# Editing a nanobody against a plant invertase/pectin methylesterase inhibitor

The target is a plant invertase/pectin methylesterase inhibitor from a flowering plant. Its site is largely helical and mixes hydrophobic with polar side chains. Every structure and binding outcome here is a computer prediction, not a laboratory measurement.

Target sequence: MKGRLLKLSLMVLMNLVLYMASTAESTITKGSNQNSINFIKSSCRATRYPDVCVQTLLGYANMINENEQKLAIVALTVSISRTQSSASFMKKFSKVKGIKPREYSAVQDCKANMDSSVDRLNKSVKELGLLGKAKGEDLVWHINNVQTWVSAALTDQNTCVDNFSSPHMDQNLKAAIGAKVVGVSQVTSNALALVNNFASKHR

Starting nanobody: EVQLVESGGGVVQPGGSLRLSCVASRINVRYQITAWYRQTPGNQRDWLATILAMDVTMYADSVKGRFTVSRDNAKNTVYLQMNSLRPEDTALYYCRDFIDDYWGQGTLVTVSS

In silico complex, binder last:
């Protein structure tokens, strides 16, 4: 009966997908204990983009080792790398033959915003790395600086996203640059949420 | 495309030191997450050390205090300084870029009398 063969085929496919998902998760988390894995998954639930957060951070479970400060530092470093990569990506589009002045200006402004964002995120990582020596009001001051700089970095990235939302922008540029910058903004938004969670527990 | 090339492996006596190098091309190590791993025959690659933004470093317990990861941005190179080497440190050593998921080909370290 054709319906029975289709059901068996679907069941085999579902089991293969479950096996591949289980194998992929095992490969990603190999050498990590379950507590380190659960820490990342639990921390990511509080972010705006939880699936992106888990995909971004789960491979670092051993390194993070249930430490919220390390989690924030790793998340910010991934954001730095993605932001710098987007700026480099935009450099090649500033050389596209036939680019209009408005399009060229938008790409250059977005690249400048990404460069500024990298600088702010670098300051944030450095400040977080020094918190072990700070107490009381000094600790609060350093944490507030980190939150401020990451927030400003995200604002810079979102300004770039908004610039590419214009209906006058070339659709190929919007597709290529827009998707890249949205991904960067999501990673940075999640990093900010993890910084804020760290801050709420250490004030 | 992206290349990571390890060097500096060799034969050393127990208690000795070696410095491994990982030279990167087509990426900027300044903005990357670069890690060192090692592998013994029949086993999986073990994480050892990582260097992140602003020279923040993290170490596996097994090597903490003996190994130091560092970076020279001008040479686009990440180093692993290995001190107080033991026979159980004998392995093939790899560097890895986590962001773009590239691996080097490895450099062999042998610690024996």
């Amino acid at each position: 009966m054709k319906g029975r063969l289709l059901k068996l085929s679907l069941m085999v496919l579902m089991n293969l997908v479950l096996y591949m998902a289980s194998t992929a998760e095992s490969t990603i988390t190999k050498g990590s204990n379950q507590n380190s894995i659960n820490f990342i998954k639990s921390s990511c639930r509080a972010t705006r983009y939880p699936d992106v957060c888990v995909q971004t951070l789960l491979g670092y479970a051993n390194m993070i080792n249930e430490n919220e400060q390390k989690l924030a530092i790793v998340a910010l470093t991934v954001s730095i790398s993605r932001t710098q990569s987007s700026a480099s990506f935009m450099k090649k589009f500033s050389k596209v033959k036939g680019i209009k002045p408005r399009e060229y200006s938008a790409v250059q402004d977005c690249k400048a915003n990404m460069d500024s964002s990298v600088d702010r995120l670098n300051k944030s990582v450095k400040e977080l790395g020094l918190l072990g020596k700070a107490k009381g009001e000094d600790l609060v001051w350093h944490i507030n600086n980190v939150q401020t700089w990451v927030s400003a970095a995200l604002t810079d990235q979102n300004t770039c996203v908004d610039n590419f939302s214009s209906p006058h922008m070339d659709q190929n540029l919007k597709a290529a640059i827009g998707a890249k910058v949205v991904g960067v903004s999501q990673v940075t938004s999640n990093a900010l949420a993890l910084v804020n969670n760290f801050a709420s527990k250490h004030r | 495309e992206v290349q990571l090339v390890e060097s500096g492996g060799g034969v050393v006596q127990p208690g000795g030191s070696l410095r491994l190098s990982c030279v990167a091309s087509r990426i900027n190590v300044r903005y990357q997450i670069t890690a060192w791993y090692r592998q013994t025959p029949g086993n999986q690659r073990d994480w050892l050390a990582t260097i992140l933004a602003m020279d923040v470093t993290m170490y596996a317990d097994s090597v903490k205090g003996r190994f130091t990861v560092s970076r020279d941005n001008a040479k686009n190179t990440v180093y692993l300084q290995m001190n107080s080497l033991r026979p159980e440190d004998t392995a093939l050593y790899y560097c890895r870029d986590f962001i773009d998921d590239y691996w080097g080909q490895g450099t062999l370290v042998t610690v024996s009398s």

Numbering runs sequentially along each chain, without an antibody scheme. All edits are to the binder, mostly in its three binding loops, CDR1 to CDR3. Each trial is compared with the current lead, the best design so far, which is initially the starting nanobody.

## Trial 1: A53Q

Q: Ala53 in CDR2 rests against target Thr77. After A53Q, does predicted binding go down?

A: Yes, sharply, and no reliable complex emerges. Glutamine probably needs more room than this spot offers.

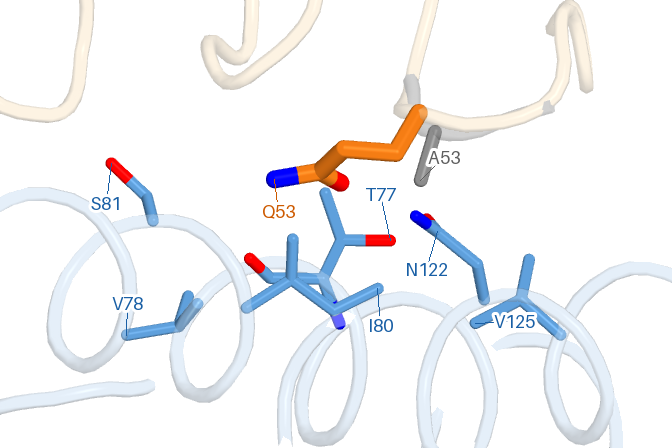
A53Q overlaid on the earlier pose near target Thr77 and Val125, with the old side chain gray, the new one orange and target residues blue. Each close-up shows one of several predicted models, with close polar atoms joined by dashes; the text goes by what most predictions agree on, which may be fewer bonds.

## Trial 2: I99L

Q: Ile99 in CDR3 contacts target Val78 and Ser81. Is the I99L variant predicted to bind less or more tightly?

A: Far less tightly, with an uncertain placement. Leucine is equally large and hydrophobic but branches farther from the backbone, so shape seems to matter.

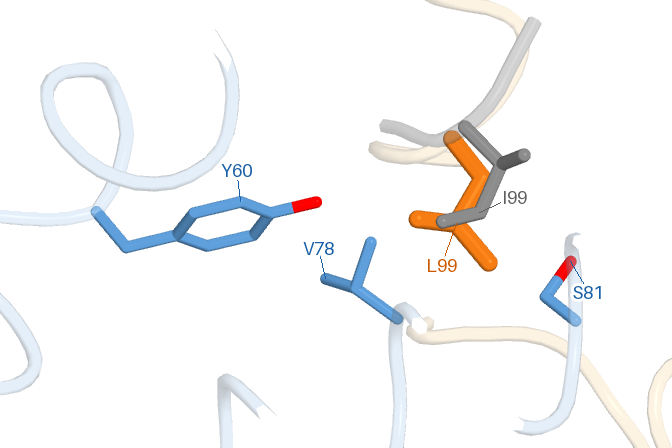
I99L beside target Tyr60, Val78 and Ser81.

## Trial 3: L52I/I99L

Q: Leu52 in CDR2 lies on target Val74 and Thr77, and Ile99 on target Val78 and Ser81. Does L52I/I99L make a weaker predicted binder?

A: Yes, much weaker, without a dependable pose. I99L did that alone, so this says little about L52I.

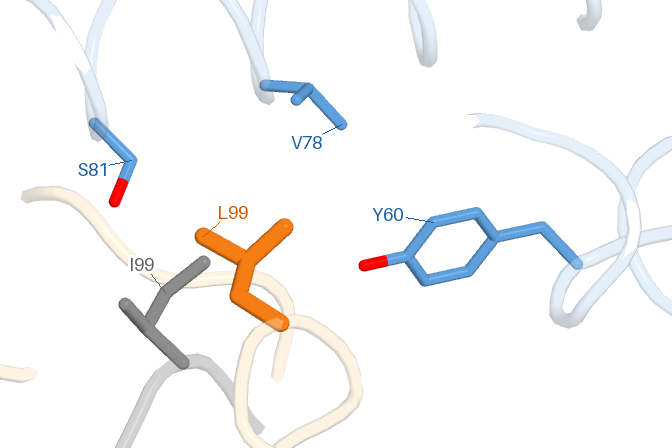
The I99L edit of the pair, with target Tyr60, Val78 and Ser81.

## Trial 4: I33K/F98Y

Q: Ile33 in CDR1 touches target Tyr60 and Thr77, while Phe98 in CDR3 touches target Tyr60 and Met63. Going by predicted binding, would I regret ordering I33K/F98Y?

A: Probably; it gets much worse, and the binder cannot be placed with confidence. Burying lysine's charge could be costly, but tyrosine's added hydroxyl may also contribute.

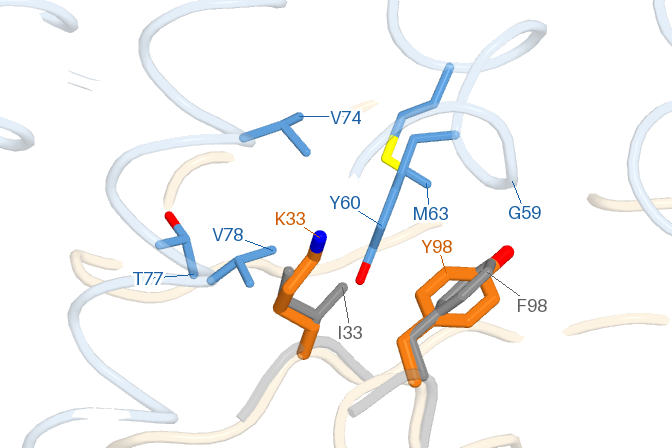
I33K/F98Y overlaid on the earlier pose, near target Tyr60, Met63 and Thr77.

## Trial 5: M54L

Q: Met54 in CDR2 reaches target Asn122, Val125 and Lys126. Which way does predicted binding move with M54L?

A: Downward, plainly though less steeply than in the earlier trials, and the pose is doubtful. Shorter, branched leucine may not follow this surface as flexible methionine does.

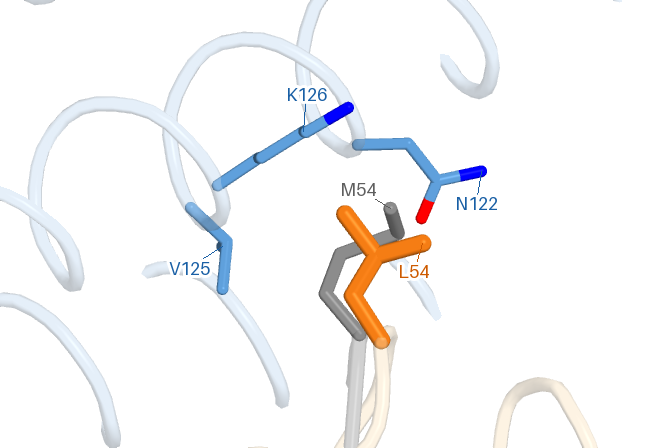
M54L with target Asn122, Val125 and Lys126.

## Trial 6: F98S

Q: The ring of Phe98 sits against target Tyr60 and Met63. Does predicted binding drop after F98S?

A: No, it rises. Ser98 still touches target Tyr60 and gains a backbone hydrogen bond with it, although its contact with target Met63 goes and Ile99 loosens from target Val78 and Ser81. A small side chain may let the loop settle into that bond. F98S is carried into the current lead.

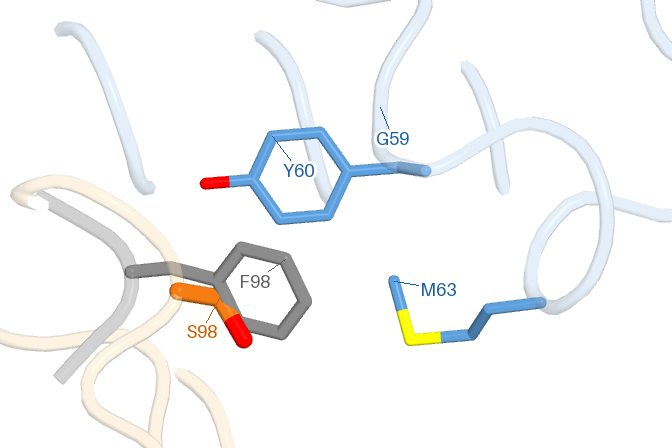
F98S beside target Gly59, Tyr60 and Met63.

## Trial 7: Q32E

Q: Gln32 in CDR1 only grazes target Thr77 and Ser81. Should the Q32E variant be expected to bind less or more tightly?

A: Much less tightly, and no trustworthy arrangement is found. Glutamate keeps the shape but adds a negative charge and cannot donate side-chain hydrogen bonds, either of which might matter.

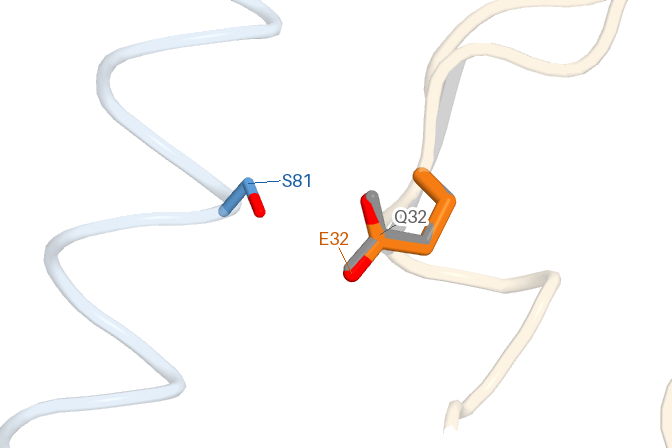
Q32E overlaid on the earlier pose, next to target Ser81.

## Trial 8: M58K

Q: Met58 in CDR2 lies across target Met63, Lys70 and Ile73. Does M58K weaken the modelled binding?

A: Yes, greatly, leaving the complex ill-defined. The edit would put a positive charge on a hydrophobic patch beside target Lys70, a likely mismatch on both counts.

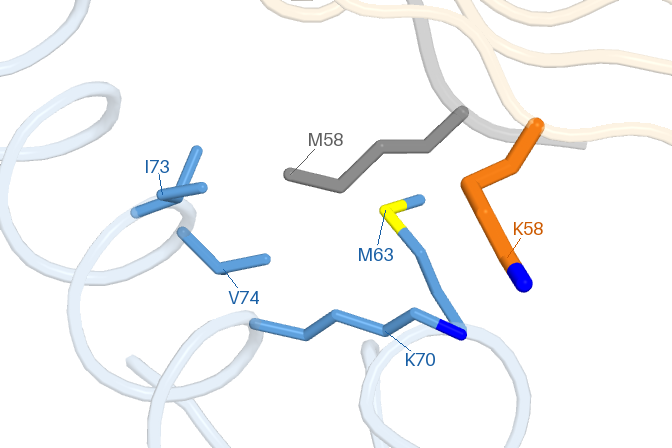
M58K with target Met63, Lys70, Ile73 and Val74.

## Trial 9: L52F

Q: Leu52 nestles against target Val74 and Thr77. Is L52F an order I would regret, as far as predicted binding goes?

A: Probably; it falls a long way, with no convincing docking. Phenylalanine is hydrophobic too, but its rigid ring may not fit the space leucine fills.

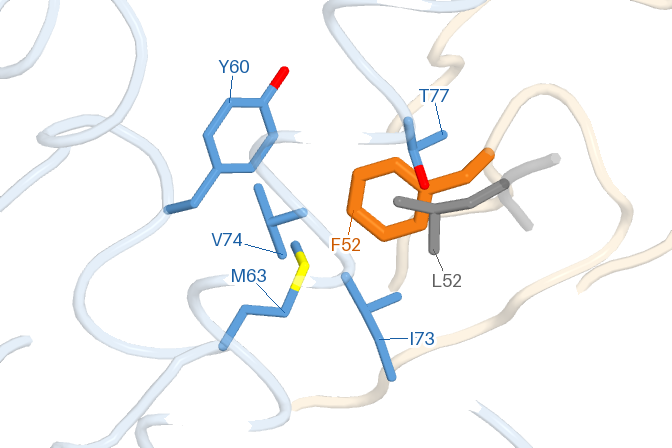
L52F among target Ile73, Val74 and Thr77.

## Trial 10: I99W

Q: In the current lead, Ile99 only brushes target Tyr60, Thr77, Val78, Ser81 and Arg82. Where does I99W take predicted binding?

A: Steeply downward, and the binder's position becomes unclear. Light contact need not mean spare room. Together with I99L, this suggests a need for isoleucine's particular shape.

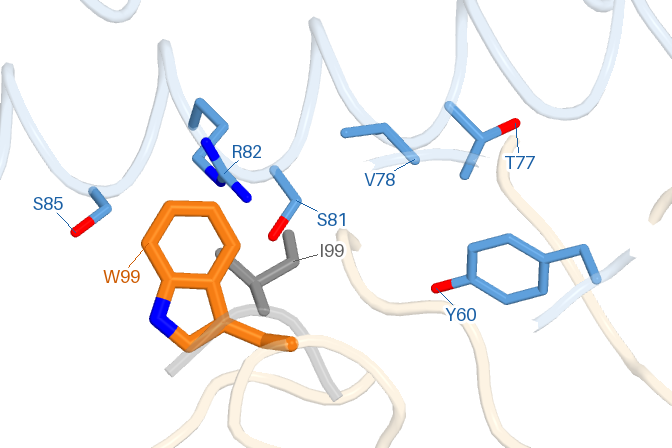
I99W near target Tyr60, Val78, Ser81 and Arg82.

## Trial 11: L52I

Q: Leu52 still contacts target Val74 and Thr77. With L52I alone, does computed binding go down?

A: Yes, by a wide margin, and no pose is secure. Since an isomer and a larger ring both fare badly, leucine's outline probably counts for more than hydrophobicity alone.

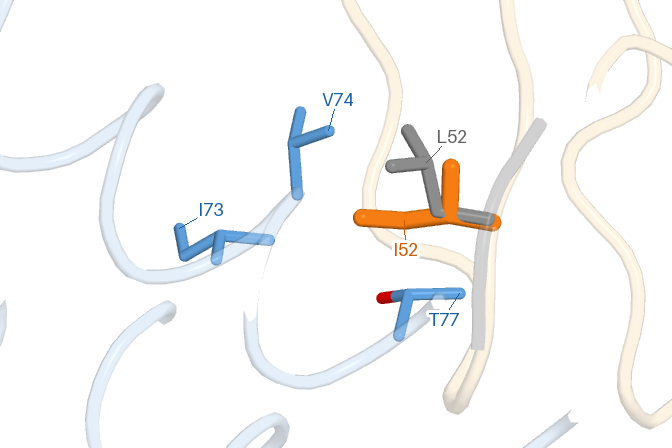
L52I with target Ile73, Val74 and Thr77.

## Trial 12: T50R

Q: Thr50 in CDR2 touches target Met63. Is the T50R variant modelled to bind less or more tightly?

A: Far less tightly, with no credible complex. Long, positively charged arginine may be hard to accommodate where a short side chain meets the target.

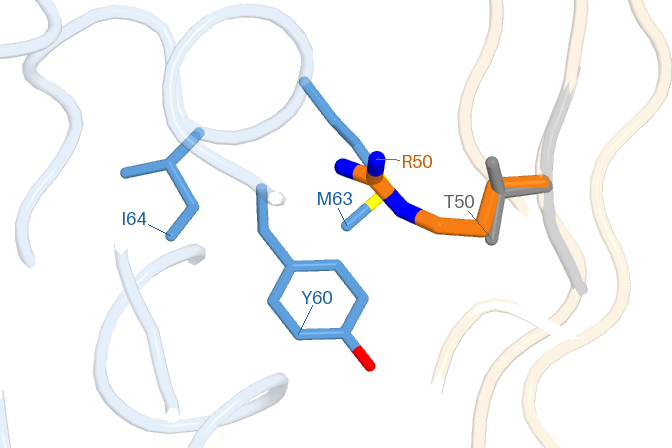
T50R overlaid on the earlier pose, near target Tyr60, Met63 and Ile64.

## Trial 13: I33V

Q: Ile33 bridges target Tyr60 and Thr77. Does I33V give a weaker predicted binder?

A: Yes, a much weaker one, whose placement is unreliable. Valine is just one carbon smaller, so even a small gap in the packing here seems costly.

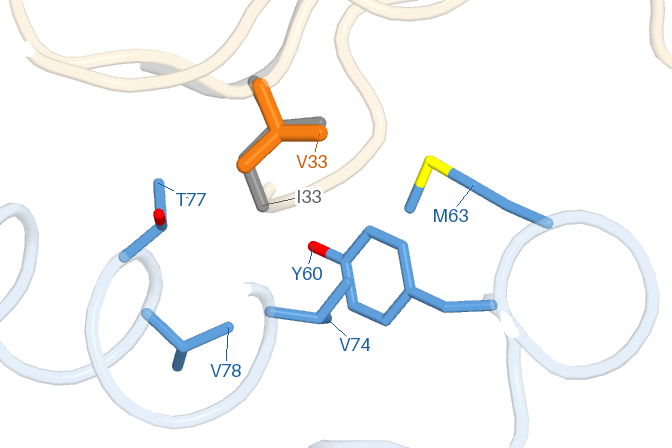
I33V among target Tyr60, Val74 and Thr77.

## Trial 14: A53S/S98F

Q: Ala53 now touches target Thr77 and Val125, and Ser98 has its backbone hydrogen bond with target Tyr60. Would the binding prediction make me regret ordering A53S/S98F?

A: Probably; it is far worse, and the pose is unresolved. S98F undoes an earlier gain, but the starting design did dock with Phe98. That suggests A53S also hurts, perhaps because even a hydroxyl crowds this spot.

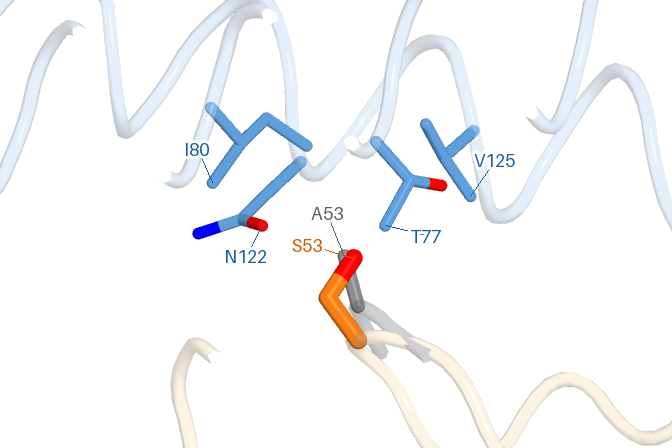
The A53S edit of the pair, with target Thr77, Ile80, Asn122 and Val125.

## Trial 15: Q32R

Q: Gln32 makes only glancing contact with target Thr77 and Ser81. In which direction does Q32R move predicted binding?

A: Upward, by a lot. Arg32 hydrogen-bonds to target Ser81, binder Tyr31 gains contact with target Val118, and Ile99 settles back onto target Val78 and Ser81. A long, positive hydrogen-bond donor appears to suit this position, consistent with glutamate's poor showing. Q32R joins F98S in the current lead.

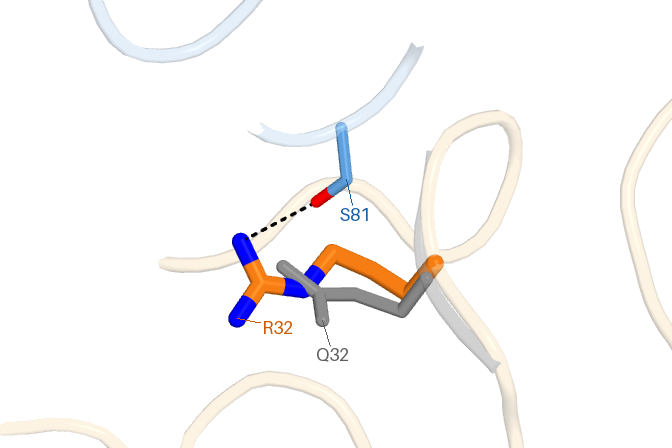
Q32R beside target Ser81.

## Trial 16: R32Q/D100L

Q: Arg32 hydrogen-bonds to target Ser81, while Asp100 in CDR3 has no consistent target contact. Does predicted binding fall after R32Q/D100L?

A: Yes, heavily. Leu100 finds no lasting contact either, Tyr31 leaves target Val118, and Ile99 leaves target Ser81. Gln32 also hydrogen-bonds to target Ser81 here, so that bond alone does not explain arginine's advantage. The reversal could account for the drop, but the effect of D100L is not isolated.

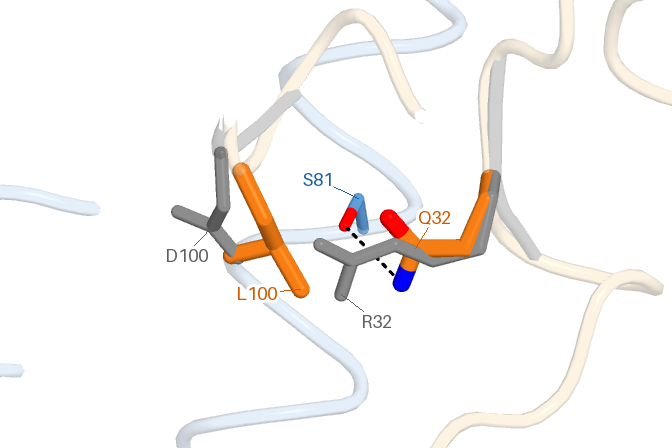
R32Q/D100L and target Ser81, with the old binder overlaid on the new pose.

## Trial 17: I33F

Q: Ile33 remains against target Tyr60 and Thr77. Is the I33F variant expected to bind less or more tightly?

A: Much less tightly, with no firm pose. Both shrinking and enlarging this side chain hurt, which points to a closely fitted space.

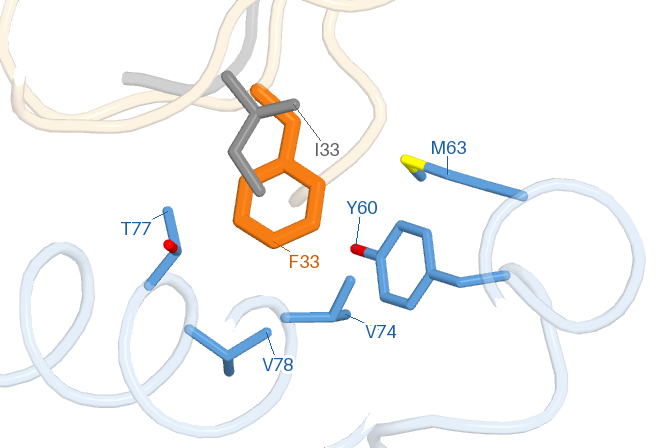
I33F among target Tyr60, Met63 and Thr77.

## Trial 18: T50D/M58F

Q: Thr50 touches target Met63, and Met58 spans target Met63, Lys70 and Ile73. Does T50D/M58F make the predicted binding weaker?

A: No, plainly stronger. Asp50 and Phe58 keep the same partners, and Leu52 adds a contact with target Ile73. The ring may cover the hydrophobic patch more fully, while aspartate stays short, unlike arginine. Neither edit was tried alone, so the gain belongs to the pair, and both are carried forward.

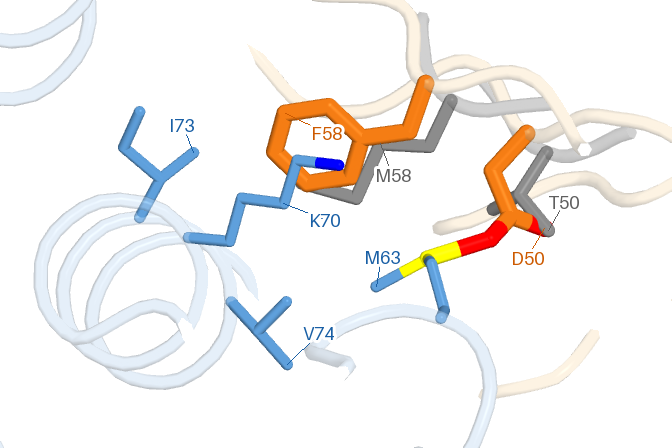
T50D/M58F with target Met63, Lys70, Ile73 and Val74.

## The resulting design

The best design overall is Q32R/T50D/M58F/F98S. It has a confidently modelled interface and is predicted to bind far better than the starting nanobody.

Final sequence: EVQLVESGGGVVQPGGSLRLSCVASRINVRYRITAWYRQTPGNQRDWLADILAMDVTFYADSVKGRFTVSRDNAKNTVYLQMNSLRPEDTALYYCRDSIDDYWGQGTLVTVSS

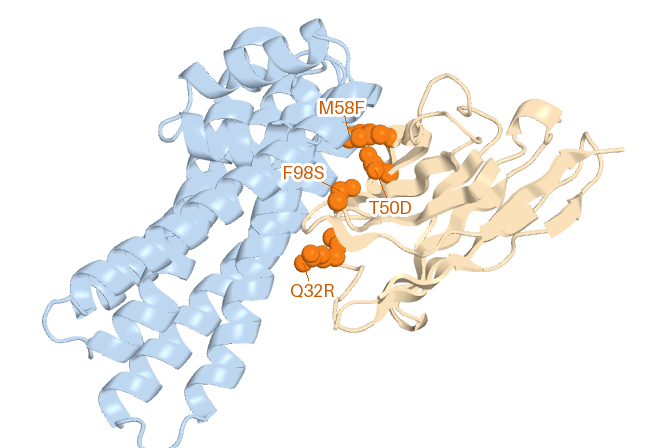
The whole final complex, with the target pale blue, the binder pale orange and the side chains that differ from the start as orange spheres.

## What this target wants

The predictions favor closely fitted hydrophobic side chains across the target's Tyr60, Ile73, Val74, Thr77 and Val78, supplied by binder Ile33, Leu52 and Ile99. They also favor tiny Ala53 against target Thr77 and Val125, and flexible Met54 toward target Asn122, Val125 and Lys126.

Around target Met63, they favor short Asp50 paired with aromatic Phe58. Binder Trp47 also touches that methionine, Val56 meets target Ile73, and Tyr31 lies on target Ile80 and Gln84 with a backbone hydrogen bond to target Ser81, though these three were never varied. The favored polar residues are long, positive Arg32 at target Ser81 and small Ser98 at target Tyr60.

The predictions argue against a negative charge at binder position 32, long positive side chains at 50 or 58, growth at 53, and large rings at 33, 52 or 99. They also discourage seemingly mild swaps such as I33V, L52I, M54L and I99L, because shape appears to matter here as much as chemical class.